Biochemist: We start with an antibody Fv against a helix-turn-helix transcriptional regulator from Erysipelotrichaceae.

The target is: MTQQKGGYMKVDVDKLNEEIQKKEWSINELAKHSGVDKSTISRLLNGRSCSVATAQSLVSALGISSKKAGSIFFGN

The starting design is: VH: QVQLVQSGAEVKKPGASVKVSCKAFGYTFDDYYMHWVRQAPGQGLEWVGWIDPDENLARYAQKFQGRVTMTRDTSISTAYMELSRLRSDDTAVYYCARGHGSGATDGGEYWGQGTMVTVSS VL: DIQMTQSPSSVSASVGDRVTIACQASQSVYRMLNWYQQRPGKAPQLLIYKATNLQSGVPSRFSGSGSGTDFTLTINSLQPEDFATYYCQQYLSLPYTFGGGTKLEIK

A model of the two together, with the target as the first chain:
């Protein structure tokens, strides 16, 4: 049995995209405002997990409350 | 269970406005986006816009920008779509549709019965 | 705008047939794609959400596959009630465009 230590966060892609659409941002604009690579954002939108640091950067850029952030980015 | 009930058919002259209502039952109205989609006779589906009832925020397809307004009354769980300066090519069935996920813009899980709007001179 | 191209525009098939319907997006929509069924004179009904997930209450003979730009709806063992028009829709970016539809008719 192998357990990977450290927090990757699962992403509710549909809820993340909702926040992006509320800003009327492109993926390029999200990358610019968050400092997260466009390729990383693309992988998230494809359903890959992200680091806690990536989640925090996206939450900050999108102006998401802590409560709403927990519904979008969550631990396994 | 979840149900969306729309207002009745409308017949309008070019240049008029129409306001279609969509009353929601069986879920927490503020938690879900409401989409509006239209279908001209014999044609495909066309997305008009959505409203987030919680924030009272709406977004529209560019072709309707300036002519459509989406509003809601949360006290009666009702969404509205108003289309102004009507033209004959606005003749269509207008549907409301609730988004699939709570707080997500993922399209229509539940649909109203449709409201026929006919624009004729 | 993201264009959604469905093919074929119509198909004639018999009860019991396997039918596939394609949907192509002009750019990646990842998995943000839904499939709907619309029977004549009725509102659309959701069949598949997030490209591959079967909506509750939809028969298991329906399935969706694909991601990115190329998506397929498959109906195994076609039933009489499946004669309808089918639409895909992307919800990545505004406007949330639909495909042009595929009309499935009884042969």
């Amino acid at each position: 049995m192998t357990q990977q230590k450290g927090g990757y966060m699962k992403v509710d892609v549909d809820k993340l995209n909702e926040e992006i659409q509320k800003k009327e941002w492109s993926i390029n604009e999200l990358a610019k405002h968050s400092g997260v690579d466009k390729s990383t954002i693309s992988r998230l939108l494809n359903g890959r997990s992200c680091s806690v640091a990536t989640a925090q950067s996206l939450v900050s850029a999108l102006g998401i409350s802590s409560k709403k952030a927990g519904s979008i980015f969550f631990g396994n | 269970q979840v149900q969306l009930v729309q207002s009745g058919a409308e017949v309008k002259k070019p240049g008029a406005s129409v306001k279609v209502s969509c009353k929601a039952f069986g879920y927490t109205f503020d938690d879900y986006y409401m989409h509006w989609v239209r279908q001209a006779p014999g044609q495909g589906l066309e997305w008009v816009g959505w409203i987030d009832p919680d924030e009272n925020l709406a977004r529209y397809a560019q072709k309707f920008q300036g002519r459509v307004t989406m509003t809601r009354d949360t006290s009666i769980s009702t969404a509205y779509m108003e289309l102004s300066r009507l033209r004959s090519d606005d003749t269509a069935v207008y549907y409301c549709a609730r988004g699939h996920g709570s707080g997500a813009t993922d399209g229509g899980e539940y649909w109203g019965q449709g409201t026929m709007v006919t624009v004729s001179s | 705008d993201i264009q959604m191209t469905q093919s074929p525009s119509s198909v004639s098939a018999s009860v019991g047939d396997r039918v596939t319907i394609a949907c192509q997006a002009s750019q990646s929509v990842y998995r943000m794609l839904n499939w709907y069924q619309q029977r004549p004179g009725k509102a659309p009904q959701l069949l598949i959400y997030k490209a591959t997930n079967l909506q509750s209450g939809v028969p298991s003979r329906f399935s969706g596959s694909g991601s990115g730009t190329d998506f397929t709806l498959t109906i195994n063992s076609l039933q009489p009630e499946d004669f309808a028009t089918y639409y895909c829709q992307q919800y990545l970016s505004l406007p949330y465009t639909f495909g042009g539809g595929t009309k499935l008719e009884i042969k």

Numbering each chain sequentially, how does the Fv sit?

Structural biologist: Every structure and binding effect here is computed, not measured. VH Y33 hydrogen-bonds to target E18 and K22, while VH D52, E55 and R59 form salt bridges. VL Y30 and M32 lie against target L45, and VL K50 pairs with target D14.

Biochemist: What does the first candidate, VH D30→T with VL M32→F, do?

Structural biologist: VH D30 has no stable contact, and VL M32 rests on target V13, N17 and L45. The pair is predicted to be beneficial and is carried forward. The threonine makes no stable contact either, while phenylalanine keeps methionine's partners. Its ring may fill this largely hydrophobic patch better, though neither mutation is tested alone.

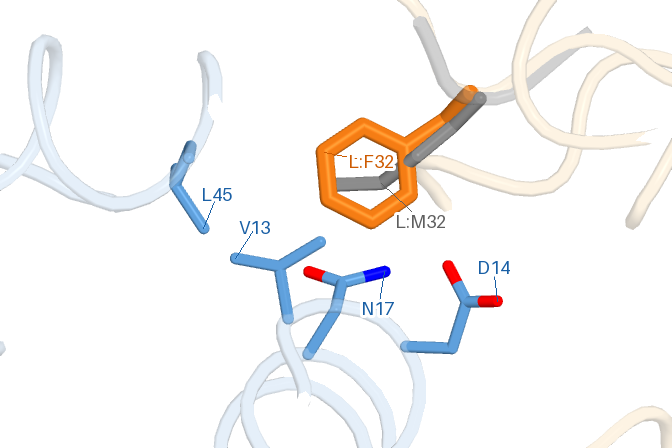
VL M32→F beside target V13, D14, N17 and L45, with the old side chain gray, the new one orange and target residues blue. Only one of the repeated predictions is pictured each time, with dashes for its possible hydrogen bonds; some don't hold up in repeat predictions, and the text doesn't count them.

Biochemist: And VH R59→Y with VL F32→H?

Structural biologist: VH R59 forms a salt bridge with target E24 and hydrogen-bonds to the target K22 backbone; VL F32 covers that hydrophobic patch. This candidate is expected to be a weaker binder and is dropped. The Fv sits differently, with tyrosine on target V13 and histidine on target Q21. Losing both charge pairing and hydrophobic cover may explain the shift.

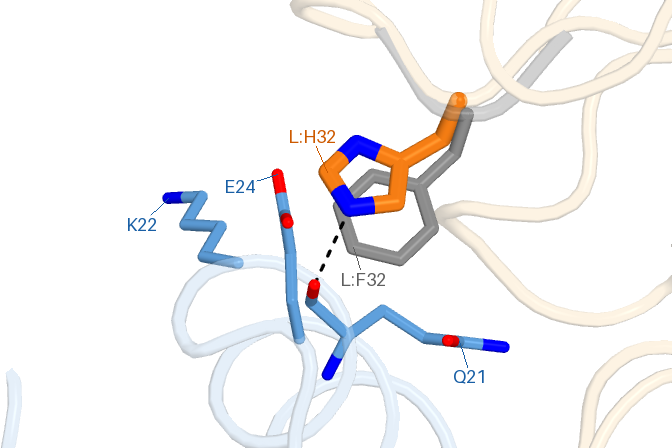
VL F32→H with target Q21, K22 and E24, the old binder overlaid on the candidate's pose.

Biochemist: What about VH D31→W, E55→D and L57→K, plus VL L92→T?

Structural biologist: VH D31 has no regular partner, VH E55 pairs with target K22 and K68, and VH L57 leans on K22. The VL L92 backbone hydrogen-bonds to target N17 and Q21. Together the mutations are computed to be highly unfavorable, so none stays. No reliable pose emerges. The new lysine might repel target K22, but its effect cannot be separated out.

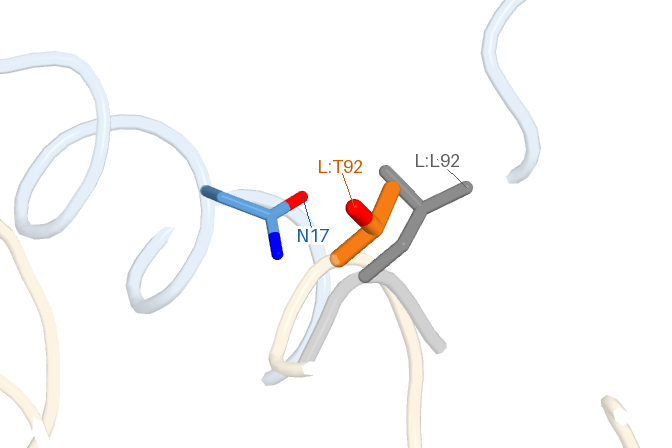
VL L92→T near target N17, overlaid on the earlier pose.

Biochemist: How does VL K50→I fare?

Structural biologist: In the best design so far, this lysine only grazes target V13 and D14. Replacing it is predicted to impair binding severely, so it stays. The candidate cannot be placed with confidence. Such light contacts hardly explain that, although positive charge near target D14 may matter.

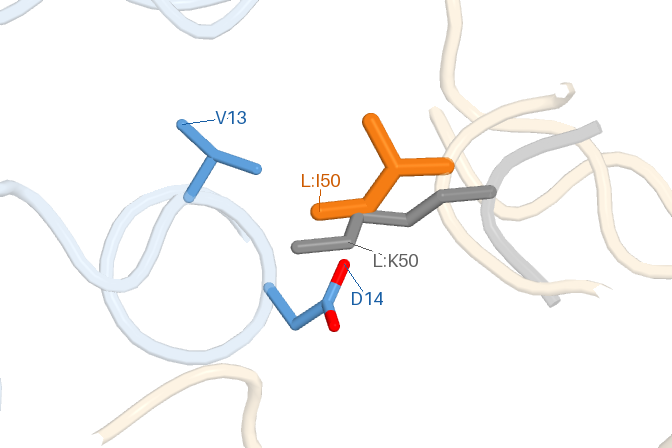
VL K50→I beside target V13 and D14.

Biochemist: What happens with VH W50→D and VL Y91→H?

Structural biologist: The tryptophan lies against target Q21; the tyrosine hydrogen-bonds to target D14 and, through its backbone, N17. The candidate is predicted to bind far more weakly and is set aside. Its pose is uncertain. Shrinking either aromatic residue could loosen the fit along this helix.

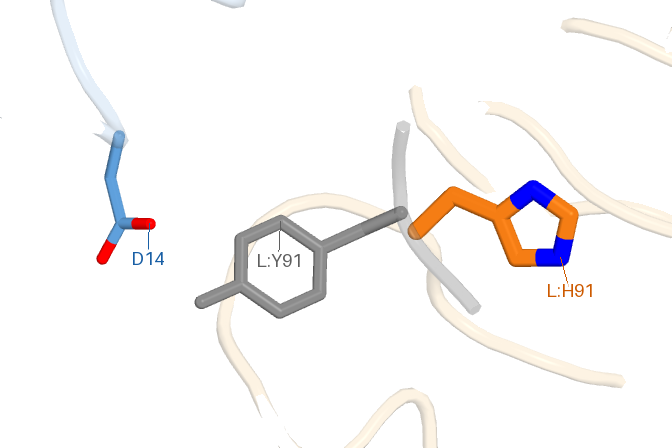
VL Y91→H beside target D14.

Biochemist: And VH E55→W alone?

Structural biologist: The glutamate sits near like-charged target E19 but bridges to target K22 and K68. Tryptophan is predicted to be strongly deleterious and is rejected. There is no dependable pose, plausibly because a bulky neutral ring cannot replace the charge pairing.

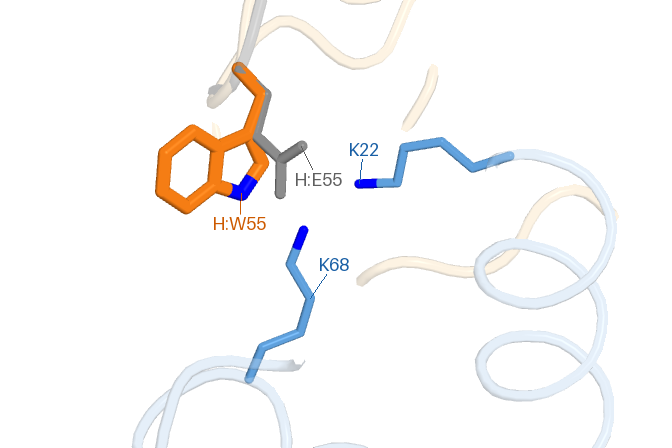
VH E55→W near target K22 and K68, overlaid on the earlier pose.

Biochemist: What of VL F32→Q with VL K50→Y?

Structural biologist: The phenylalanine covers target V13, N17 and L45, and the lysine brushes V13 and D14. This is expected to be a much weaker binder, so neither mutation is kept. Its placement is unresolved. Polar glutamine probably suits the patch poorly, though losing the lysine might be enough.

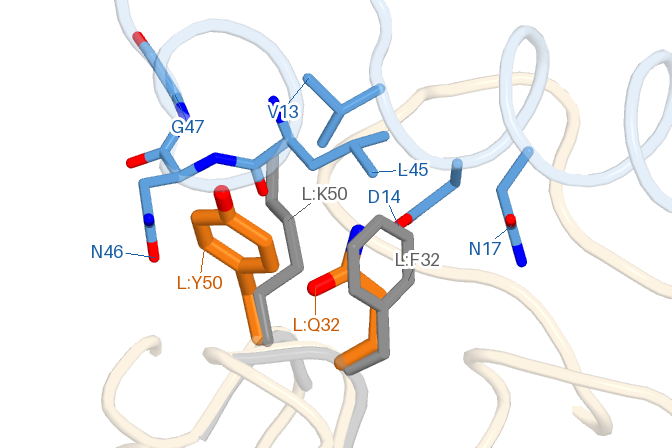
VL F32→Q and K50→Y near target V13, D14, N17, L45, N46 and G47, overlaid on the earlier pose.

Biochemist: Suppose the charges trade places, with VH E55→K and R59→E?

Structural biologist: VH E55 pairs with target K22 and K68, and VH R59 with target E24. The swap is computed to be very unfavorable and is discarded. No trustworthy pose results. Net charge is unchanged, but each new side chain would presumably face its own charge.

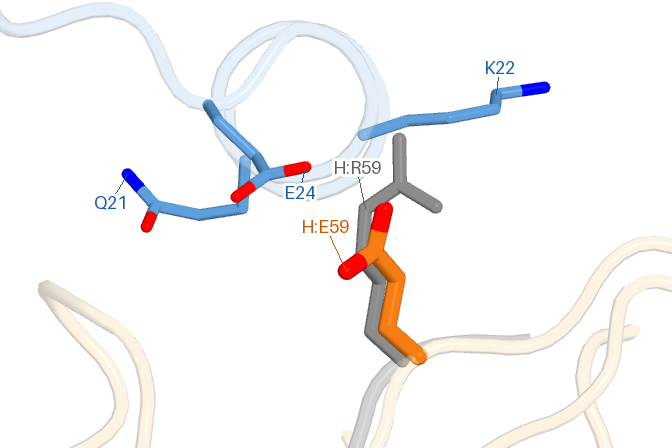
VH R59→E near target Q21, K22 and E24, overlaid on the earlier pose.

Biochemist: What does VL Y30→H do?

Structural biologist: The tyrosine hydrogen-bonds to target S42 and rests against it and L45. Histidine is predicted to impair binding greatly and is not adopted. Its contacts cannot be assigned, but a smaller, more polar ring may cover target L45 poorly.

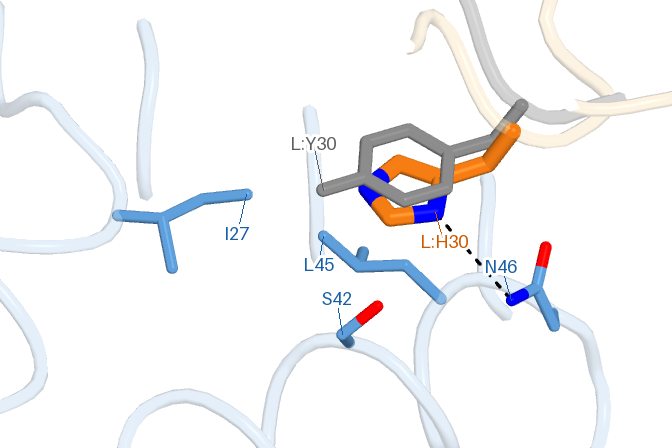
VL Y30→H beside target I27, S42, L45 and N46.

Biochemist: And VL F32→R with VL Y96→G?

Structural biologist: VL F32 sits on the patch around target V13, while VL Y96 just reaches target Q21. The candidate is predicted to bind much more weakly, so both residues stay. No convincing pose appears. Charge on a hydrophobic surface, or a gap left by glycine, could be responsible.

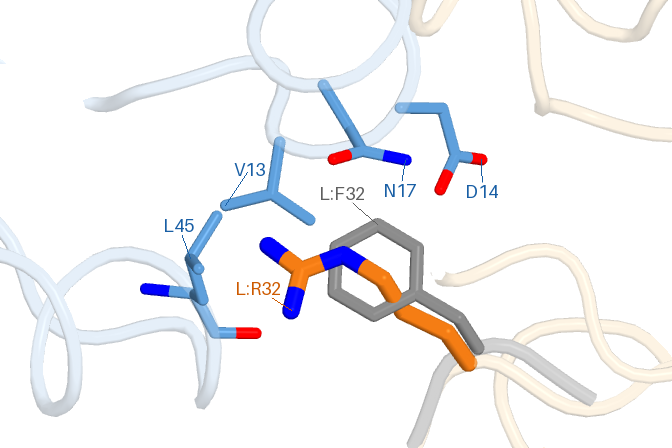
VL F32→R near target V13, D14, N17 and L45, overlaid on the earlier pose.

Biochemist: How about VH L57→A?

Structural biologist: The leucine lies against target K22. Trimming it is predicted to be deleterious, so the best design so far stands. Alanine makes no lasting contact and is probably too short to reach the lysine's hydrocarbon stem.

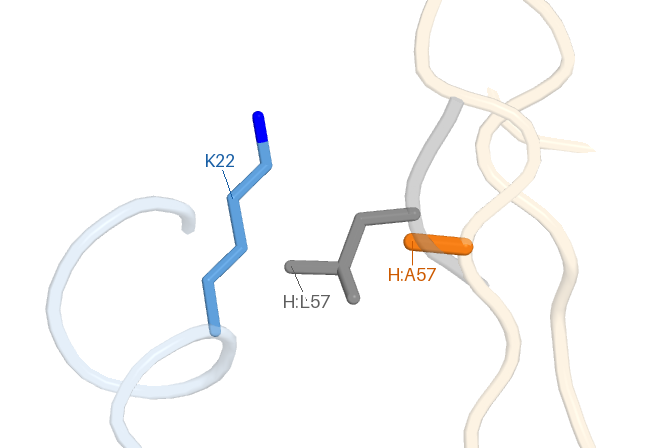
VH L57→A beside target K22.

Biochemist: What about VH D52→N, L57→T and A104→S, plus VL Y30→V?

Structural biologist: VH D52 pairs with target K22 and K68, VH L57 touches K22, and VH A104 currently has no stable partner. VL Y30 contacts target S42 and L45. The set is predicted to improve binding greatly and becomes the best design so far.

VH N52 skims target E18 and K22, VH T57 loses contact, VH S104 meets target D14, and VL V30 rests on target L45 and N46. Elsewhere, VH W50 and T105 gain hydrogen bonds to target Q21, and VH G103 bonds backbone to backbone with target K15. VH E55 loses target K68, and VL L94 its backbone bond to target Q21. The loops may settle better against the helix, but no single mutation can take the credit.

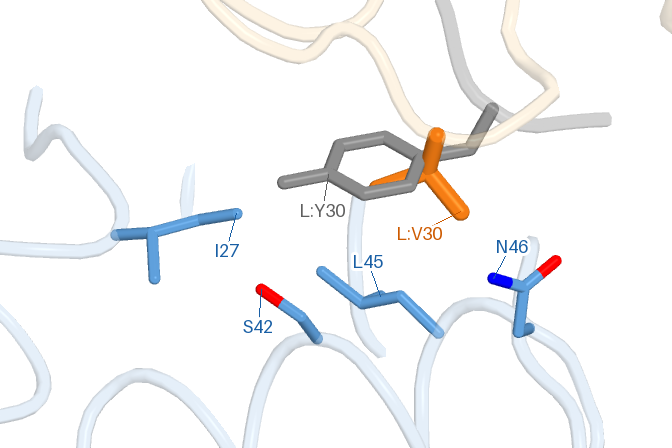
VL Y30→V beside target I27, S42, L45 and N46.

Biochemist: From there, what does VH T57→L do?

Structural biologist: The threonine has no persistent contact. Restoring leucine is computed to be favorable and is carried forward. It touches target K22 again, with some rearrangement elsewhere. Like the alanine result, this suggests that hydrophobic reach helps, and that the previous candidate gained despite its threonine.

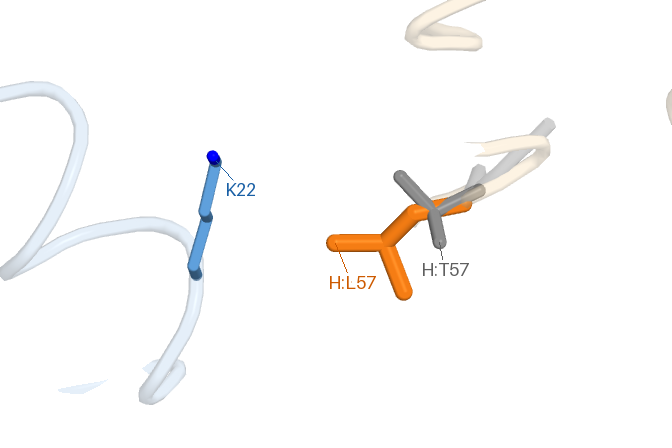
VH T57→L beside target K22.

Biochemist: And VL V30→Y with VL S93→Q?

Structural biologist: The valine contacts target L45 and N46; the serine scarcely reaches target Q21 and S26. This candidate is predicted to bind more tightly, and both mutations are kept. Tyrosine regains its hydrogen bond to target S42 while covering L45, and glutamine settles against target S26. VL Y91 also recovers a backbone bond to target N17, while VL R31 loses a bond to target N46. Either larger side chain could supply the gain.

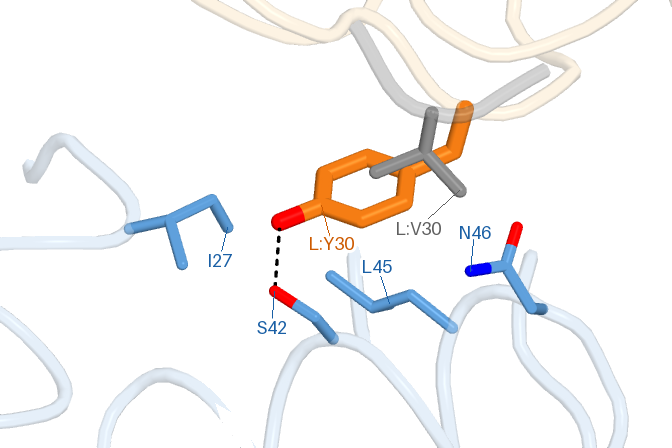
VL V30→Y beside target I27, S42, L45 and N46.

Biochemist: What happens with VH R59→L?

Structural biologist: The arginine still pairs with target E24 and bonds to the target K22 backbone. The candidate is expected to be a weaker binder and is dropped. Leucine touches target E24 but makes neither polar interaction, suggesting that packing alone is a poor substitute.

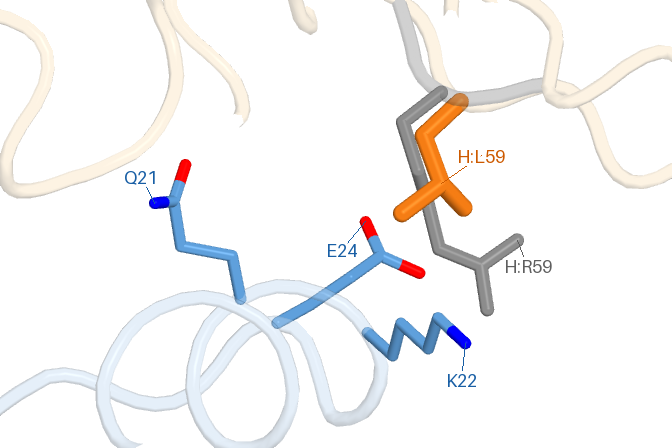
VH R59→L beside target Q21, K22 and E24.

Biochemist: Which design is best overall?

Structural biologist: The one carrying VH D30→T, D52→N and A104→S with VL M32→F and S93→Q. It has a confidently modelled interface and is predicted to bind far more tightly than the start.

Its sequence is: VH: QVQLVQSGAEVKKPGASVKVSCKAFGYTFTDYYMHWVRQAPGQGLEWVGWINPDENLARYAQKFQGRVTMTRDTSISTAYMELSRLRSDDTAVYYCARGHGSGSTDGGEYWGQGTMVTVSS VL: DIQMTQSPSSVSASVGDRVTIACQASQSVYRFLNWYQQRPGKAPQLLIYKATNLQSGVPSRFSGSGSGTDFTLTINSLQPEDFATYYCQQYLQLPYTFGGGTKLEIK

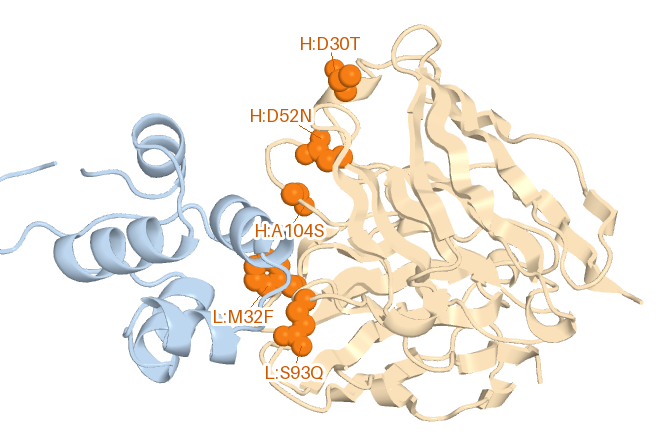
The final complex, with the target pale blue, the binder pale orange and side chains that differ from the start as orange spheres.

Biochemist: So what does this target want from a binder?

Structural biologist: The predictions favor matched charges: VH E55 opposite target K22, VH R59 opposite target E24, and VL K50 opposite target D14. They favor hydrophobic cover from VL F32 on target V13, VL Y30 on target L45, and VH L57 on target K22. Hydrogen bonds hold target N17, E18 and Q21, supplied by VH Y33, W50 and T105, VL Y96, and the VL Y91 and L92 backbones.

They argue against removing or reversing those charges, shortening VH L57, or putting histidine at VL 30. Polar residues at VL 32 and loss of the aromatics around target Q21 also look unfavorable, though that evidence comes only from combined mutations.